# Antibody Fv design against thioredoxin

The target was thioredoxin from Bacillaceae: MIEFSTLDEIEQVIHSQPLVLVYISRENCSVCHALLPQVECILEDFKEVTGIFLSADKLPEAASRFEVLTAPAVLLYADGKEKWRGARFIQQMELRHQLTQWTNALK

Starting Fv, numbered sequentially along each chain: VH: EVQLQQSGAELVRAGSSVKMSCKASGYTFTLSFINWVKQRPGQGLEWIGYIFTGDGHAKYNEKFKGKTTLTVDKSSSTAYMQLRSLTSEDSAVYFCARYELGDPDSLYFYWGQGTTLTVSS VL: DISMTQGTSSLSARLGDRVTISCRASQDISGLLNWYQQKPDGTVSLLIYYASSLQSGVPSRFSGSGSGTDYSLTISTLEQEDIATYFCQQYLTTQLTFGGGTKLEIK

Backbone model:
């Protein structure tokens, strides 16, 4: 996944790419660190999806922009619009299901 | 220890404005959603809105737009709610509640003691 | 917006009874649900977070259960100090919504 320095850069990717996954993390968050490699592994099977990583500690305005109260959070955007979100404990099978559905919808 | 200390009870005349405070202590203020909640006597809890302390961005329940202004002072770790054009319908207890983006195993859901507002005609 | 429904607005039970309070969300909230106790003096306290996790210092007679849209708070053995109003609240997004509350009285 790619980490950007500003919300403006993230917004440009969300609106320019057909399918974007946003992973929202905190530095002091054990669940975030445990889930991250699982999401990265899953994304290897979905090359159509642009993955974005951000830390709310480095980019605090992201929590308000994405309306996220619980970390980790995974948000899926299609054509610049949020289509799905998961928070806290996200099962790999549920994430794969969402990615499969939306990658098929682009075909 | 996380604490939210709200300002004291207010008795005000209809048509005026009031500004109440919510002072936070015992935690880092910068990644908090300070929510405000209204409760009329014998009724449930009604979400007014929040202010995010990281950037000062506020979001309001549509019912309270135009009635309410939320602000924050980072230097004093204090959030404020102003209510304008007061009527008897604004008589209620108002709570502030802190929610923080974090690990679900680290709880960040704390409530102030409430501020009672009485609006007189 | 996610609406939260508590089907019972008031409930009377005897000391020692098992009491269950229900809450239904208008959509799947992925277990991101809190239970609050409001004492007669107006004090609001968190009892249960993430549907079933007990807040520190809360008596073990309290428990939470449920998933998806349907959630419950249970008091296994009702005590005098449990006279209160109980609220559920979702936090899937920052736009918080509350159940209407269930006032618990002891016969």
């Amino acid at each position: 996944m790619i980490e950007f320095s500003t919300l403006d850069e993230i917004e440009q990717v969300i609106h320019s790419q057909p399918l974007v996954l946003v992973y929202i993390s905190r530095e002091n968050c054990s669940v975030c660190h445990a889930l991250l490699p699982q999401v990265e592994c899953i994304l290897e099977d979905f090359k159509e999806v642009t993955g974005i990583f951000l830390s709310a500690d480095k980019l605090p305005e992201a929590a308000s922009r994405f309306e996220v109260l619980t970390a980790p959070a995974v948000l899926l955007y299609a054509d610049g619009k949020e289509k799905w979100r998961g928070a806290r404990f996200i099962q790999q099978m549920e994430l794969r299901h969402q990615l499969t559905q939306w990658t098929n919808a682009l075909k | 220890e996380v604490q939210l200390q709200q300002s004291g009870a207010e008795l005000v005349r209809a048509g005026s404005s009031v500004k109440m405070s919510c002072k936070a202590s015992g935690y880092t203020f910068t990644l908090s959603f300070i929510n405000w909640v209204k409760q009329r006597p014998g009724q449930g809890l009604e979400w007014i809105g929040y202010i995010f302390t990281g950037d000062g961005h506020a979001k309001y329940n549509e019912k309270f737009k135009g009635k309410t202004t939320l602000t924050v002072d980072k230097s004093s770790s204090t959030a404020y709610m102003q209510l304008r054009s007061l009527t008897s319908e604004d008589s209620a207890v108002y709570f502030c509640a802190r929610y923080e983006l974090g690990d679900p195993d680290s709880l960040y859901f704390y409530w102030g003691q409430g501020t009672t507002l009485t609006v007189s005609s | 917006d996610i609406s939260m429904t508590q089907g019972t607005s008031s409930l009377s039970a005897r000391l020692g009874d098992r009491v269950t309070i229900s809450c239904r969300a208008s959509q799947d909230i992925s277990g991101l649900l809190n239970w609050y106790q409001q004492k007669p003096d107006g004090t609001v306290s968190l009892l249960i977070y993430y549907a079933s996790s007990l807040q520190s210092g809360v008596p073990s007679r309290f428990s939470g259960s449920g998933s998806g849209t349907d959630y419950s708070l249970t008091i296994s053995t009702l005590e005098q100090e449990d006279i209160a109003t109980y609220f559920c609240q979702q936090y899937l997004t920052t736009q918080l919504t509350f159940g209407g509350g269930t006032k618990l009285e002891i016969k």

Every structure and binding outcome described here was computed, not measured.

1. The first variant combined heavy-chain E100M, D103I and F109L with light-chain L96G. E100 had formed a salt bridge with target R26, D103 had grazed target S30 and V31, L96 had brushed target L69, and F109 had no steady contact. Effect on affinity: none expected. The new residues made no steady contacts, and heavy-chain L101 and P104 lost some of theirs, including a hydrogen bond to target R26. The salt bridge appeared dispensable, and the starting design remained the running best.

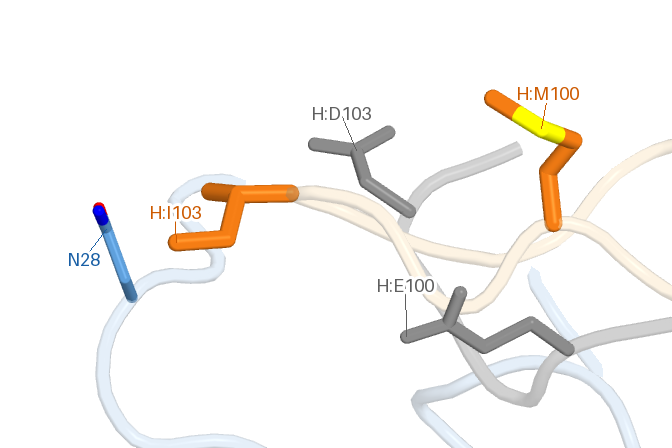
Heavy-chain D103I and E100M near target N28, with the old binder laid onto the new pose (old side chains gray, new orange, target blue). Here and below, any dashes link polar atoms that lie close in one sampled model; a bond that most other predictions lack is treated as absent in the text.

2. Heavy-chain F52L replaced a ring that lay against target P60, A63 and S64. Computed against the running best, the outcome was negative for binding. The variant could not be placed reliably, but leucine probably covered this shallow helical patch less well than a flat ring.

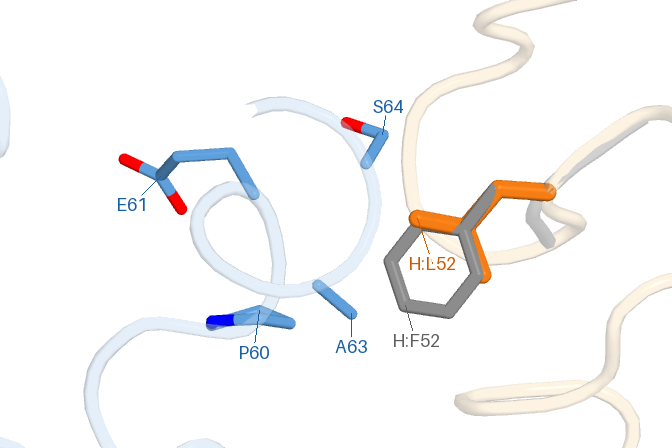
Heavy-chain F52L beside target P60, E61, A63 and S64.

3. Heavy-chain Y50F, D55W and L101E came with light-chain T94R. Y50 had grazed target S64 and E67, D55 had touched target E61, and T94 had met target E67 and L69. L101 had nestled among target R26, V68, L69 and T70, its backbone hydrogen-bonded to R26. The predicted effect on binding was negative. No dependable pose emerged. Burying a charge in place of L101 was one plausible cost among several.

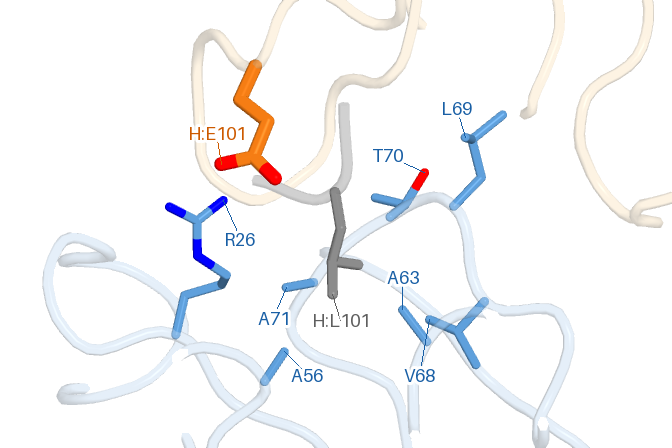
Heavy-chain L101E, laid onto the earlier pose, near target R26, V68, L69 and T70.

4. Heavy-chain F33S, G102Y and D105E accompanied light-chain T94H. F33 had covered target A63, S64 and L69, while G102 had skimmed target R26 and L69 through A71. D105 had formed a salt bridge with target R88, and T94 had met target E67 and L69. On a quick pass, the set seemed to hurt predicted binding. The pose was uncertain. Losing the F33 ring or crowding the loop with tyrosine could each have contributed.

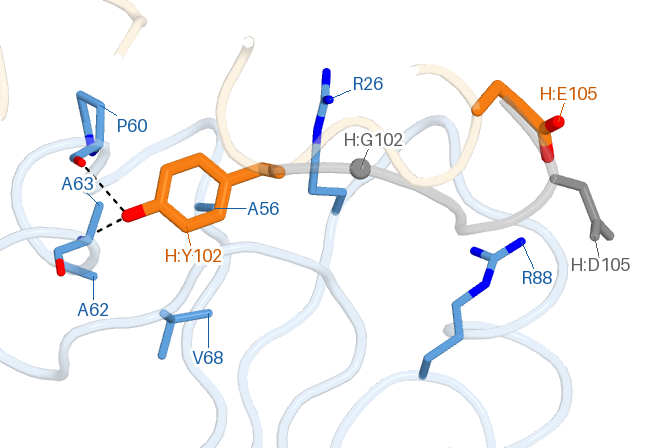
Heavy-chain G102Y and D105E with target residues including R26, V68 and R88.

5. Light-chain L32N altered a leucine resting on target T70. Expected effect on affinity: detrimental. The new contacts could not be assigned, though a polar amide may have suited the threonine's methyl group less well.

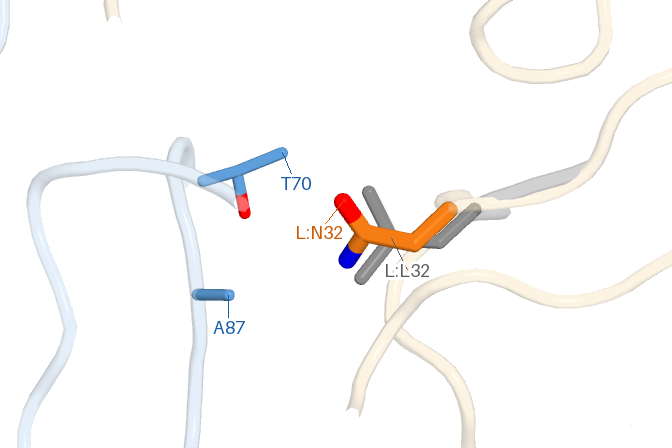
Light-chain L32N beside target T70 and A87.

6. Heavy-chain L31Y was paired with light-chain Q95K. L31 had lain against target R26, A56 and D57, and Q95 had hydrogen-bonded to target E67. Compared with the running best, the computed outcome was negative for binding. Without a trustworthy pose, the tyrosine's bulk and the loss of the glutamine's hydrogen bond both remained possible causes.

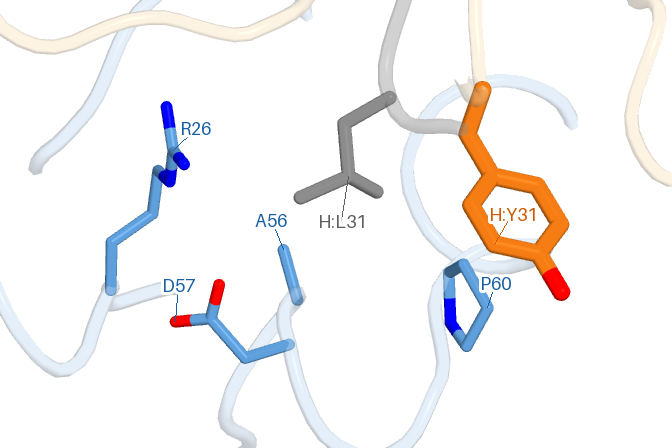
Heavy-chain L31Y near target R26, A56, D57 and P60.

7. Heavy-chain F33T, F52H and P104E joined light-chain Y49I. The two phenylalanines had together covered target P60, A63, S64 and L69, P104 had leaned on target R88, and framework Y49 had no steady contact. The modelled effect on binding was negative. Placement was unreliable. Making both aromatic positions more polar probably weakened hydrophobic packing, although no change was isolated.

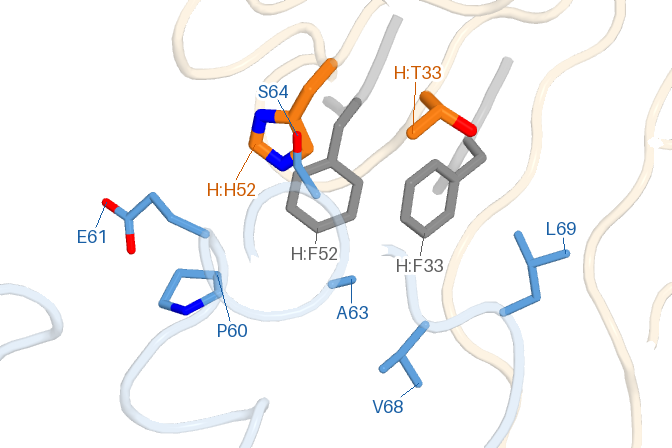
Heavy-chain F52H and F33T facing target P60, A63, S64 and L69.

8. Heavy-chain Y50N, Y99R and F109M were combined with light-chain Y50F. In the heavy chain, Y50 had grazed target S64 and E67, Y99 had pressed against target L69, and F109 had no steady contact. Light-chain Y50 had lain against target R88 and F89. In the prediction, these changes seemed to hurt binding. No pose was convincing. Arginine beside the hydrophobic target L69 was one possible mismatch.

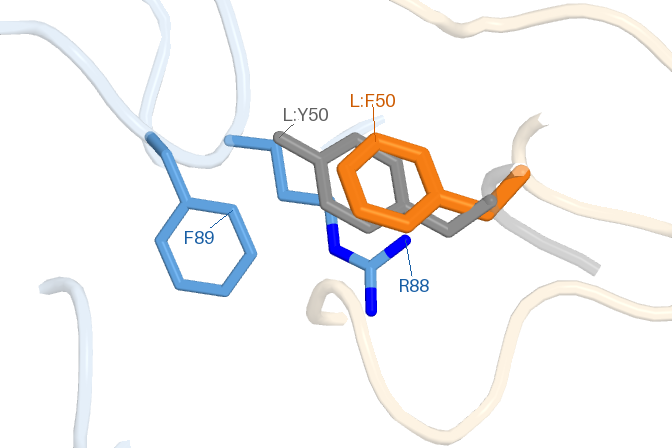
Light-chain Y50F beside target R88 and F89.

9. Heavy-chain G102S added a small side chain in CDR-H3, where glycine had only skimmed target R26, L69, T70 and A71. Predicted effect on affinity: beneficial. S102 formed backbone-to-backbone hydrogen bonds with target L69 and A71, another hydrogen bond to the L69 backbone, and one to T70. Heavy-chain P104 also gained contact with target V31. Serine was probably small enough to fit while satisfying the target loop's polar groups. This variant became the running best.

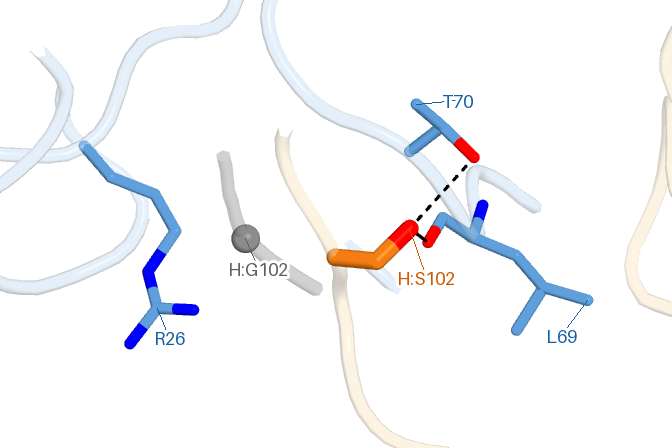
Heavy-chain G102S beside target R26, L69 and T70.

10. Light-chain L32Y enlarged a residue that now only brushed target T70 and A87. Computed against the running best, the outcome was negative for binding. The pose was unresolved. Since asparagine had also fared worse, the position appeared to prefer a medium-sized nonpolar side chain.

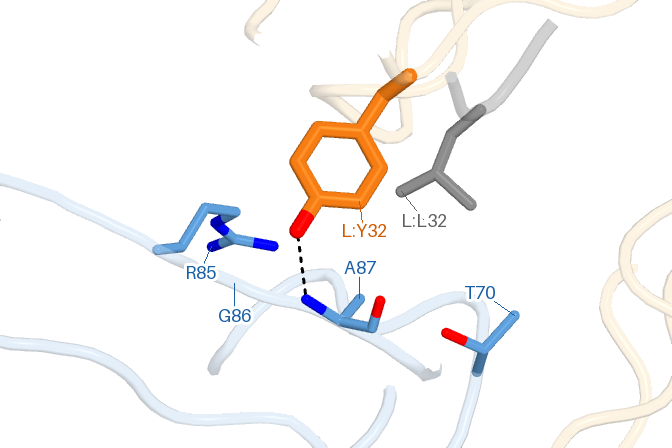
Light-chain L32Y near target T70, R85, G86 and A87.

11. Heavy-chain H57N came with light-chain T94F. H57 had lightly touched target S64, and T94 had sat against target E67 and L69. The predicted effect on binding was strongly negative. No reliable contacts could be read. Phenylalanine may have been too large, like arginine and histidine before it, but T94 had not been changed alone.

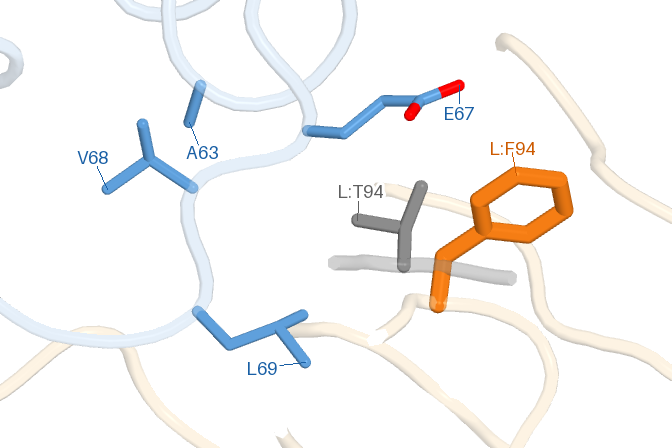
Light-chain T94F near target A63, E67, V68 and L69.

12. Light-chain S53Q and L96K replaced residues that grazed target R88 and L69, respectively. On a quick pass, the pair seemed to hurt predicted binding badly. The variant had no dependable placement. Glycine had been tolerated at light-chain 96 in the first variant, so a long, charged side chain near target L69 was a likelier problem than losing leucine. S53Q could also have contributed.

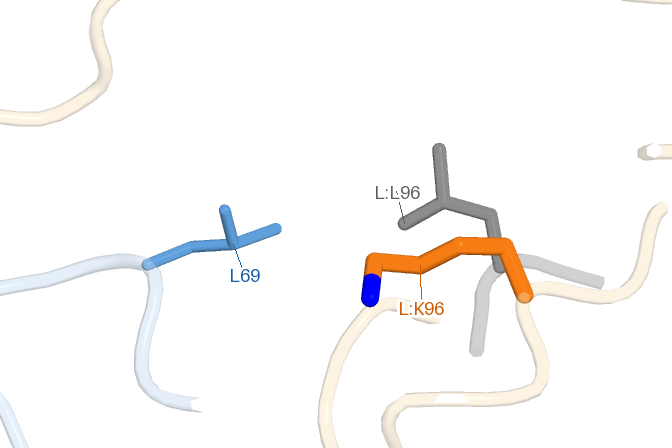
Light-chain L96K, laid onto the earlier pose, beside target L69.

13. Heavy-chain F33Q replaced the CDR-H1 ring spanning target A63, S64 and L69. Expected effect on affinity: severely detrimental. Although the pose was uncertain, this single change suggested that the patch needed nonpolar cover, consistent with the earlier serine and threonine variants.

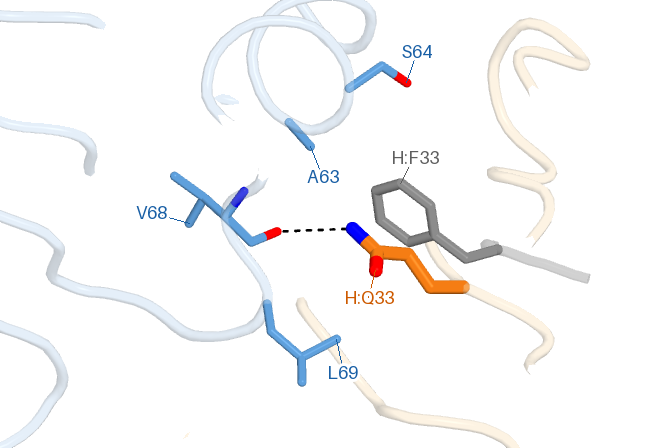
Heavy-chain F33Q facing target A63, S64, V68 and L69.

14. Heavy-chain A58T in CDR-H2 and L107G in CDR-H3 altered residues with no steady target contact. Against the running best, the computed outcome was positive for binding. Neither new residue made a steady contact, so direct interactions did not explain the gain. Elsewhere in the heavy chain, H57 settled against target S64, Y99 hydrogen-bonded to the target L69 backbone, and L101 shifted its packing from target R26, V68 and L69 to A63. One or both changes may have reshaped the loops, and both were carried forward.

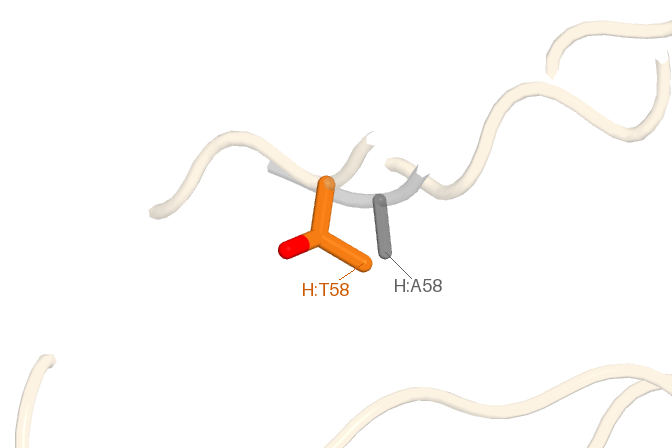
Heavy-chain A58T, with no target residue close enough to draw.

15. Heavy-chain G54A and S106D were combined with light-chain L92F and T93L. G54 and S106 had no steady contacts, while L92 and T93 had rested on target R85, L92 also making a backbone hydrogen bond to it. The predicted effect on binding was positive. A54 grazed target P60, and D106 formed a salt bridge with target R88. F92 lost the hydrogen bond but covered target R85 and A87, and L93 stayed against R85. Charge pairing and broader packing probably helped, though their shares could not be separated. All four changes were kept.

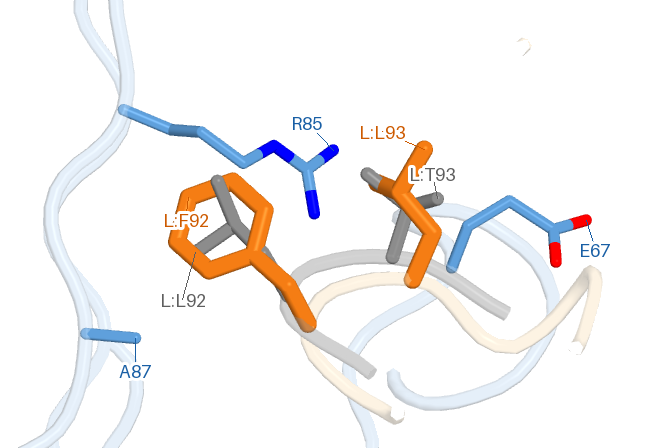
Light-chain L92F and T93L near target E67, R85 and A87.

Variant 15 was the best overall, carrying heavy-chain G54A, A58T, G102S, S106D and L107G with light-chain L92F and T93L. It was predicted to bind far better than the start, with moderate confidence in its modelled interface.

Final design: VH: EVQLQQSGAELVRAGSSVKMSCKASGYTFTLSFINWVKQRPGQGLEWIGYIFTADGHTKYNEKFKGKTTLTVDKSSSTAYMQLRSLTSEDSAVYFCARYELSDPDDGYFYWGQGTTLTVSS VL: DISMTQGTSSLSARLGDRVTISCRASQDISGLLNWYQQKPDGTVSLLIYYASSLQSGVPSRFSGSGSGTDYSLTISTLEQEDIATYFCQQYFLTQLTFGGGTKLEIK

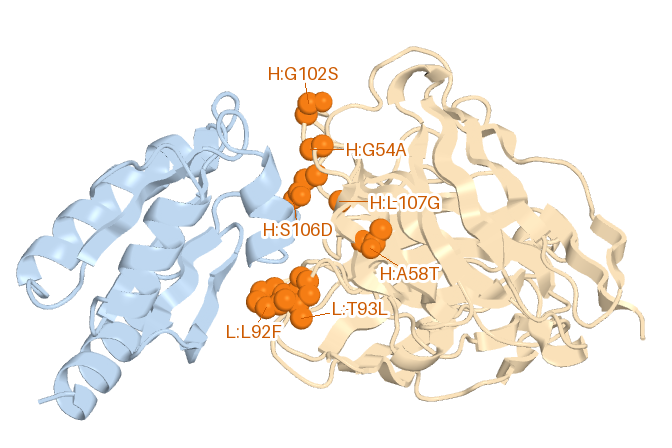
The final complex, with the target pale blue, the binder pale orange and side chains that differ from the start as orange spheres.

The predictions favored aromatic cover for target P60, A63, S64 and L69, supplied by heavy-chain F33 and F52, and a medium-sized nonpolar residue at light-chain 32 beside target T70. They also favored serine over glycine at heavy-chain 102, although its hydrogen bonds were not among the final model's steady contacts. These four preferences had the clearest support, each resting on a single change.

Other preferences came from grouped changes or contacts alone. The favored design met target E67 with heavy-chain Y50 and K59 and the small, polar light-chain T94, and met target L69 with heavy-chain Y99. It set an acidic residue, heavy-chain D106, against target R88, light-chain Y50 against target R88 and F89, and large nonpolar residues at light-chain 92 and 93 along target R85.

The predictions argued against polar replacements for heavy-chain F33, losing the ring at heavy-chain 52, and polar or bulky residues at light-chain 32. Less certainly, they disfavored enlarging light-chain T94 or placing charge near target L69 at heavy-chain 99, heavy-chain 101 or light-chain 96.